# Mutating a nanobody against a recombinase domain-containing protein

The target is a recombinase domain-containing protein from Pseudomonadota.

Target sequence, possibly a single domain: MSSRVNRKLENSARVCIMIDRFRADGITEPGMLADALNAAGLRTNRGALWSLVEILRFQARPRPAKQIEAVLQLMRYKLI

Starting nanobody, numbered sequentially along the chain: EVQLVESGGGLVQAGGSLRLSCVASGIVIPSTVRAWYRQPPGNERDWVATIYRSLLMYADSVKGRFTVSRDNAKNTLYLQMNSLEPEDTATYYCWDLSSKIWGQGTLVTVSS

The predicted pose of the binder on its target:
């Protein structure tokens, strides 16, 4: 499995996790989600800034559930 | 209504340190995203650092040299900048996601 594919899956998982956290805080508009992600230092898999259109395209894709769980465990460990 | 006022900029020699402050006034939402950006002369505004709840996030170019922190009692966001380089020369801006307000900026000049 190539390291490029693994990095893209990890990035997508981090974005999913952060969108979930932003939504829990009431940040739900796609344009605001894009602004929040950019301000969190997160970028698309191509390295570009998030836009409203990129959020809508991203949210239409299947979530990488296994990678999300792996990243969540890492984040819990570092945050505790 | 939220206002953000940055301060602490100035002229410093390479290798030096500065601490920037961003004082927020008005109603501040505790769960907001608060960030530092910078605009080098003749360039676009670049992300520097963000605080969101307990998460601290940094651009690769400043990791290990800059530290963002917050004093909730004073509604103040700080940016501690160490080991400054001439490429850190920029106007530094504070930004608040929930209000979408920018401060007016504070100029940092790092001389060689």
């Amino acid at each position: 499995m190539s390291s490029r594919v693994n990095r893209k899956l990890e990035n997508s998982a981090r974005v999913c996790i952060m969108i979930d956290r932003f939504r829990a805080d009431g940040i739900t508009e796609p344009g605001m989600l894009a602004d929040a992600l950019n301000a969190a230092g997160l970028r698309t898999n191509r390295g570009a800034l998030w836009s409203l259109v990129e959020i809508l395209r991203f949210q239409a894709r299947p979530r990488p559930a296994k990678q999300i769980e792996a990243v969540l465990q890492l984040m819990r460990y570092k945050l505790i | 209504e939220v206002q953000l006022v940055e301060s602490g900029g100035g002229l410093v020699q390479a290798g030096g340190s500065l601490r920037l402050s961003c004082v927020a006034s008005g109603i501040v939402i505790p769960s907001t995203v608060r960030a530092w950006y910078r605009q080098p002369p003749g360039n676009e505004r670049d992300w520097v650092a963000t605080i969101y709840r307990s998460l601290l996030m940094y651009a690769d170019s400043v990791k290990g040299r800059f530290t963002v922190s917050r004093d909730n009692a004073k509604n103040t966001l700080y940016l501690q900048m160490n080991s400054l380089e001439p490429e850190d020369t920029a106007t530094y801006y504070c930004w608040d996601l929930s209000s979408k307000i920018w401060g007016q900026g504070t100029l940092v000049t790092v001389s060689s």

All structures and outcomes here are computed, not measured, and real binding may differ.

Step 1. What does L97G, which removes a side chain from the binder's CDR3, do? The starting nanobody has no reliable placement on the target, so L97 has no known partners. Prediction: The mutant ranks worse, and leucine stays. Its placement is also uncertain, so contacts cannot explain the difference.

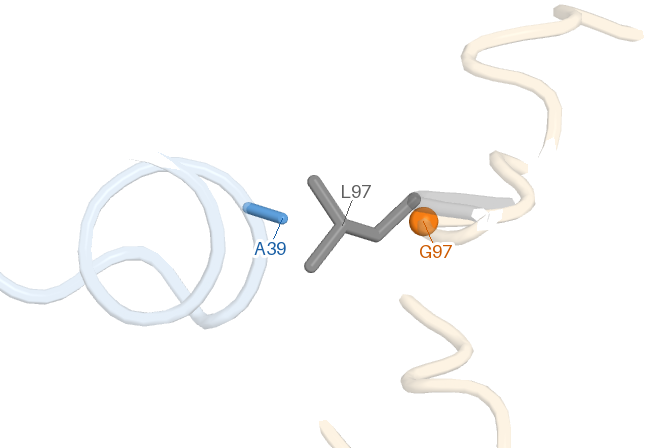
L97G near target A39, with the old binder laid onto the new pose, the old side chain gray, the new one orange and target residues blue. In every panel, a dashed line is a polar contact in that particular model; only those that persist from model to model count as bonds in the text.

Step 2. What happens when V33F puts an aromatic ring in CDR1? With the parent sequence still unplaced, V33 has no contacts to assign. Prediction: Computed binding goes up sharply, and V33F joins the parent sequence. The nanobody now has a defined pose, with F33 against target F22, A36 and A39. The ring probably fills a hydrophobic patch that valine is too short to cover.

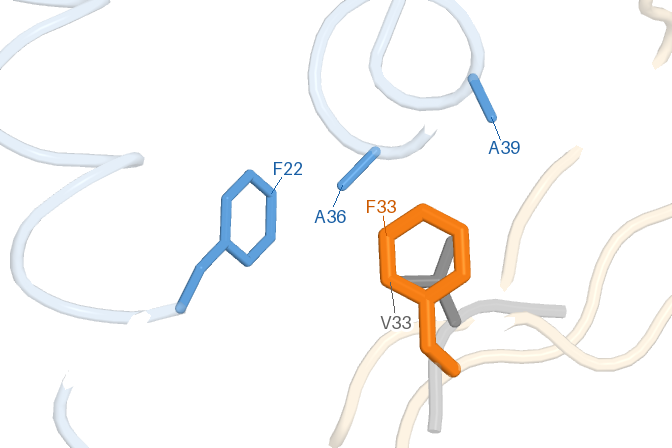
V33F with target F22, A36 and A39.

Step 3. How does a small polar residue fare in CDR3 with W95N? The tryptophan rests against target D35 and A39. Prediction: The mutant ranks far worse. It has no dependable pose, which suggests that the broad indole surface helps seat the nanobody on this helix.

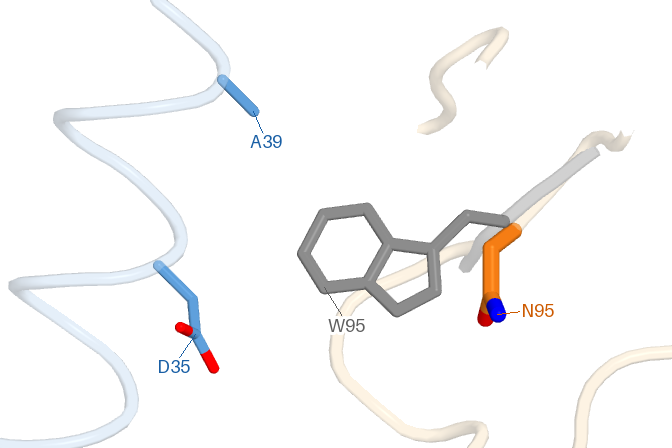
W95N laid onto the parent's pose, beside target D35 and A39.

Step 4. What does F33Y do by adding a hydroxyl? Binder F33 lies against target F22, A36 and A39. Prediction: The mutation is expected to be strongly deleterious. The complex is no longer modelled with confidence, perhaps because the hydroxyl would be buried among nonpolar groups without a hydrogen-bond partner.

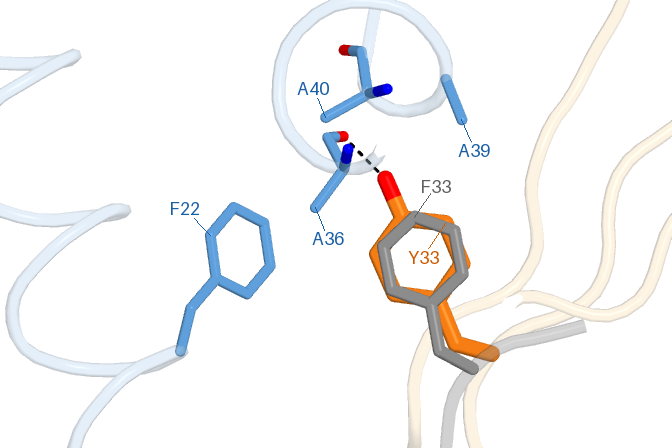
F33Y with target F22, A36, A39 and A40.

Step 5. What follows from trading a ring for an amide with Y52Q? This CDR2 tyrosine touches target M18, F22 and D25, and hydrogen-bonds to D25 and the R21 backbone. Prediction: Computed binding goes down. Q52 keeps the F22 contact and the hydrogen bond to D25 but loses the rest, and binder L97 leaves target A36. Glutamine seems to replace only part of what tyrosine offers.

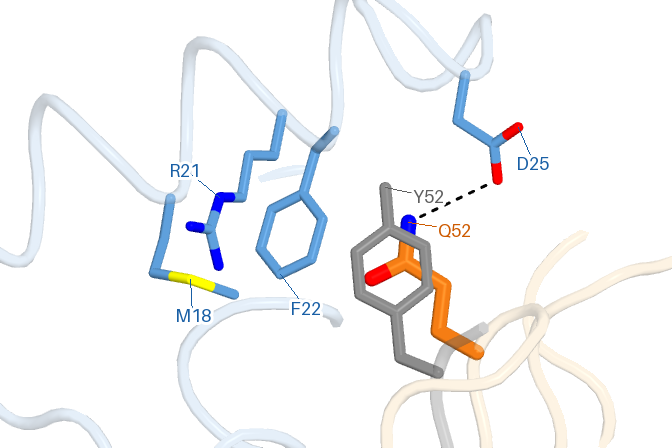
Y52Q with target M18, R21, F22 and D25.

Step 6. How does the larger ring of F33W compare? The parent's phenylalanine covers target F22, A36 and A39. Prediction: This variant is predicted to bind far more weakly. No reliable pose emerges, and a likely reason is that indole is too bulky for the space between these target helices.

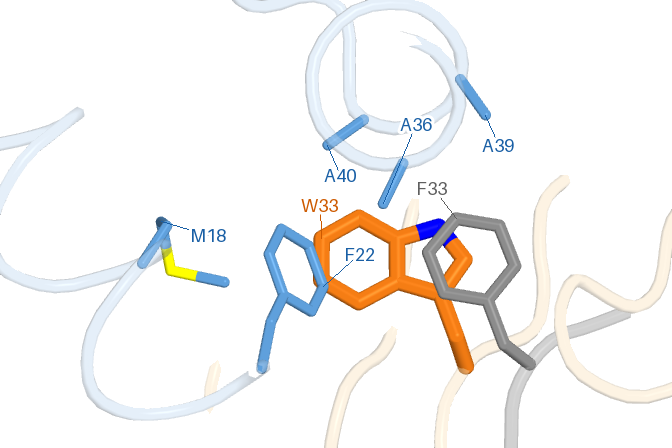
F33W with target M18, F22, A36, A39 and A40.

Step 7. What if W95F shrinks the side chain but keeps it aromatic? Binder W95 contacts target D35 and A39. Prediction: Computed binding falls steeply. The nanobody's placement becomes uncertain, as it does with asparagine, so the size or shape of tryptophan appears to matter beyond aromaticity.

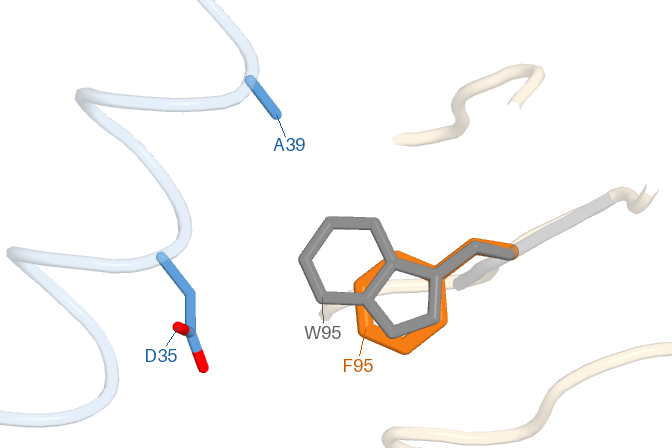
W95F laid onto the parent's pose, with target D35 and A39.

Step 8. What is the effect of T50Y in CDR2? The threonine hydrogen-bonds to the backbone of target A39. Prediction: The mutant ranks far below the parent sequence. It cannot be placed with confidence. Tyrosine also has a hydroxyl, but holds it much farther out, probably overshooting the backbone and crowding the interface.

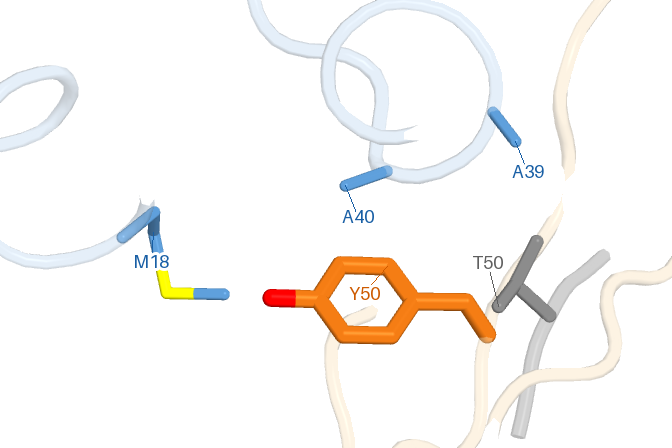
T50Y with target M18, A39 and A40.

Step 9. How does swapping a flexible chain for a ring with M57F play out? This CDR2 methionine touches target A40. Prediction: The variant is predicted to bind more tightly, and M57F is carried forward. F57 keeps A40 and also reaches target M18, which may extend the hydrophobic surface buried by the binder.

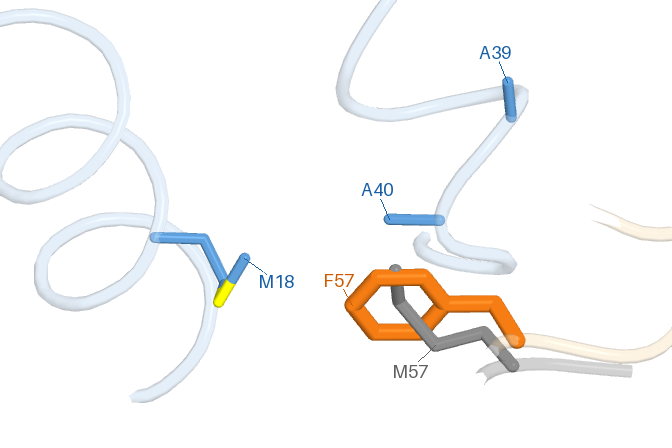
M57F with target M18, A39 and A40.

Step 10. What does the branched aliphatic side chain of F33I do? The ring it replaces meets target F22, A36 and A39. Prediction: The mutant ranks worse. The pose survives, with I33 touching target F22, I27 and A36 but not A39. Binder S31 gains contact with target D25, and binder T50 with target A39. Isoleucine seems to suit the nonpolar patch while filling it less well than phenylalanine.

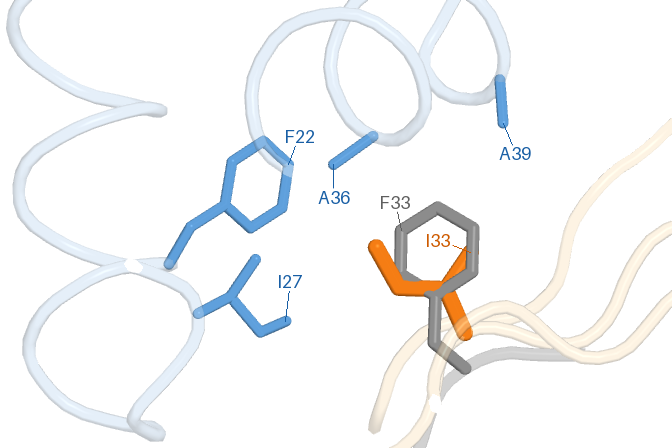
F33I with target F22, I27, A36 and A39.

Step 11. What happens with T50Q, a longer polar side chain? Binder T50 forms a hydrogen bond with the target backbone at A39. Prediction: Computed binding drops a long way. The pose is no longer well defined. Together with T50Y, this suggests that there is room here only for a short residue.

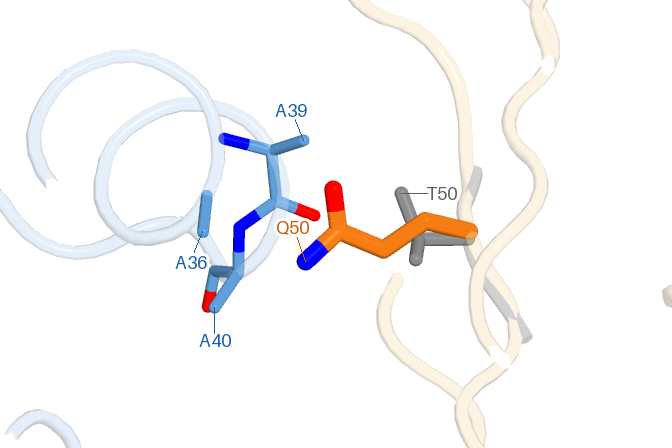
T50Q laid onto the parent's pose, near target A36, A39 and A40.

Step 12. How does the purely hydrophobic Y52L fare? The tyrosine lies against target M18, F22 and D25, with hydrogen bonds to D25 and the R21 backbone. Prediction: The mutation is expected to be highly deleterious. Leucine yields no trustworthy pose, whereas glutamine retains one in an earlier parent sequence, hinting that hydrogen bonding to D25 matters.

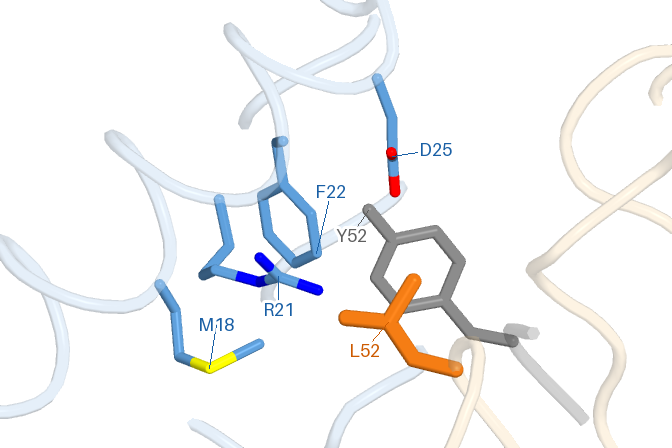
Y52L with target M18, R21, F22 and D25.

Step 13. What comes of shortening a CDR3 side chain with L97V? In the current parent sequence, L97 touches target I27. Prediction: The variant is predicted to bind more weakly. V97 contacts target A36 instead. Binder F33 shifts from target A39 to I27, binder T50 settles against A39, and binder R53 loses its packing against target D25. Leucine's extra reach may help keep these neighbours aligned.

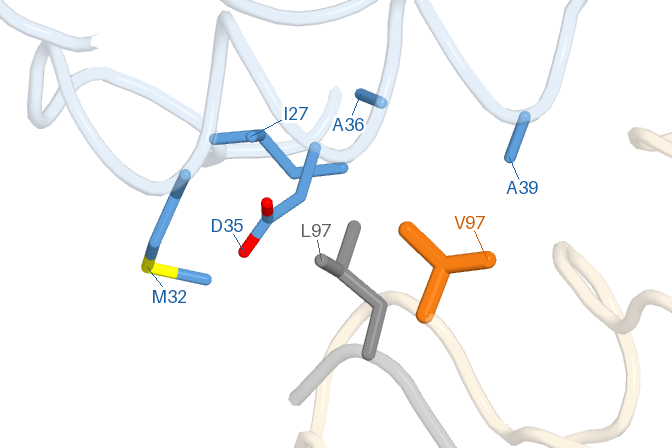
L97V with target I27, M32, D35, A36 and A39.

Step 14. What does removing a positive charge with R53F do? This CDR2 arginine lies against target D25 and forms a salt bridge with it. Prediction: The mutation is predicted to be neutral, and R53 stays. F53 still touches D25, while binder Y52 loses its packing there and its hydrogen bond to the target's R21 backbone. The salt bridge apparently adds little, though the ring could be compensating.

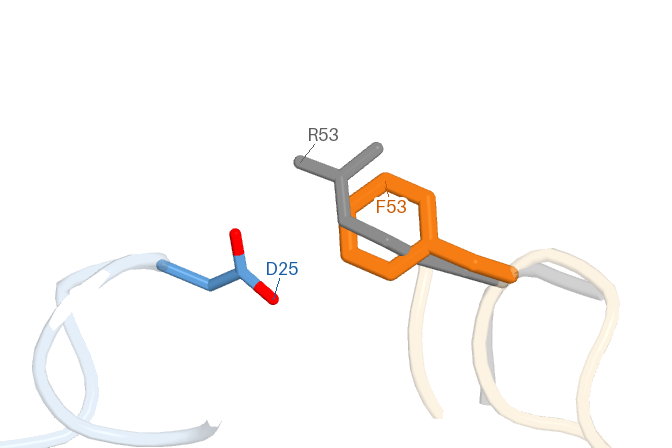
R53F with target D25.

Step 15. How does K100N in CDR3 compare? The lysine only grazes target M32. Prediction: Computed binding goes up, and K100N enters the parent sequence. N100 makes no consistent contact with the target, so the contacts do not account for the gain.

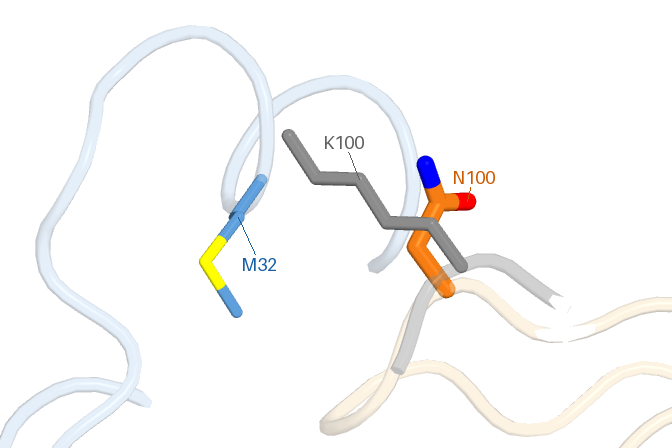
K100N with target M32.

Step 16. What if W95I replaces the indole with an aliphatic group? At this point binder W95 rests on target D35. Prediction: The mutant ranks much worse. I95 has no lasting target contact, and binder L97 loses target I27, although binder F33 picks up I27 and binder T50 gains packing on target A39. Like the other replacements here, isoleucine is probably too small to do tryptophan's job.

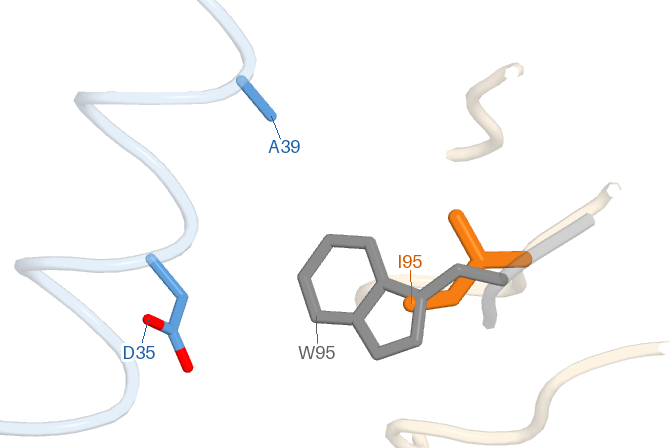
W95I with target D35 and A39.

Step 17. What does the smaller, polar ring of F33H do? Binder F33 sits on target F22, A36 and A39. Prediction: Computed binding goes down sharply. No convincing pose remains, plausibly because imidazole must give up water to enter a patch with few polar partners.

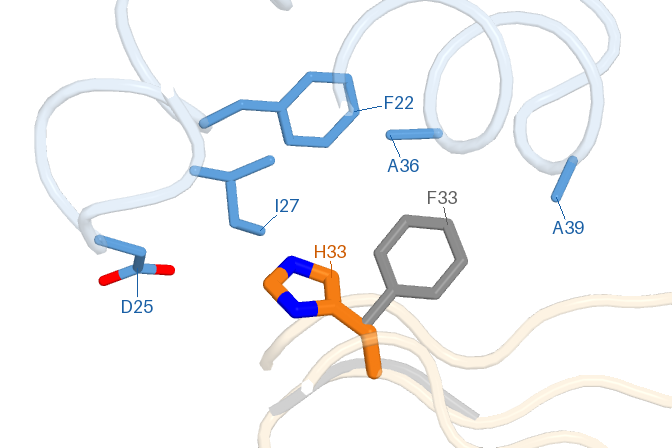
F33H laid onto the parent's pose, with target F22, D25, I27, A36 and A39.

Step 18. How does the short, uncharged amide of R53N fare? The arginine touches target D25 and pairs with its charge. Prediction: The two sequences rank about the same, and the parent sequence is kept. N53 hydrogen-bonds to D25, again suggesting that this position does not need a positive charge.

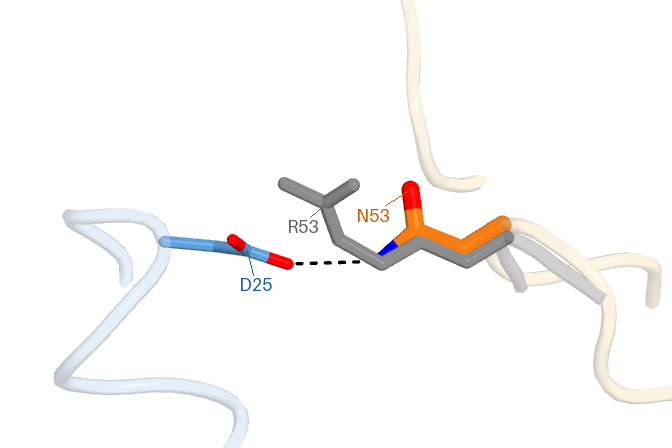
R53N with target D25.

The best design overall is V33F/M57F/K100N, which ranks far better than the start and has a confidently predicted interface.

Final sequence: EVQLVESGGGLVQAGGSLRLSCVASGIVIPSTFRAWYRQPPGNERDWVATIYRSLLFYADSVKGRFTVSRDNAKNTLYLQMNSLEPEDTATYYCWDLSSNIWGQGTLVTVSS

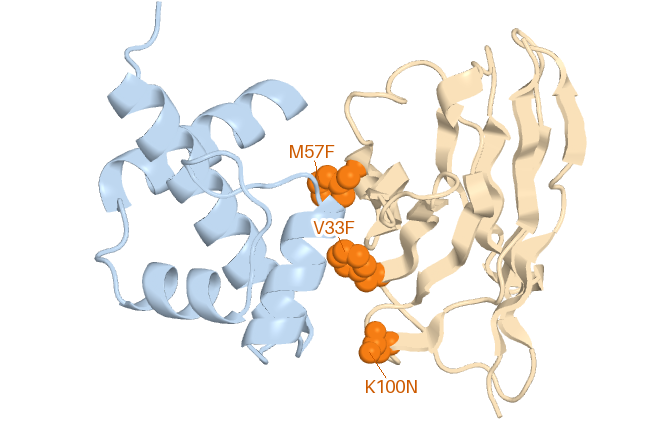
The whole final complex, with the target pale blue, the binder pale orange and the side chains of V33F/M57F/K100N as orange spheres.

The predictions favor a binder that covers the target's nonpolar patch at F22, A36 and A39 with a phenylalanine at position 33. Isoleucine is a poorer substitute, while valine and larger or more polar rings do far worse. Around this core, they favor the binder's tryptophan at 95 against target D35, leucine at 97 against target I27 and A36, and tyrosine at 52, which combines packing on target M18 and F22 with hydrogen bonds to D25 and the R21 backbone.

Binder position 50 is best kept short, with threonine hydrogen-bonding to the backbone of target A39. The binder's framework W47 bonds to the same backbone and covers target A39, A40 and G41, though no mutation tests its importance. Phenylalanine is preferred to methionine at binder position 57, where it retains target A40 but not M18 in the final model. Asparagine is preferred to lysine at 100 for no evident contact reason, and position 53 tolerates varied chemistry. The changes to avoid in the binder are extra bulk or polarity at 33, long side chains at 50, and smaller ones at 52, 95 or 97.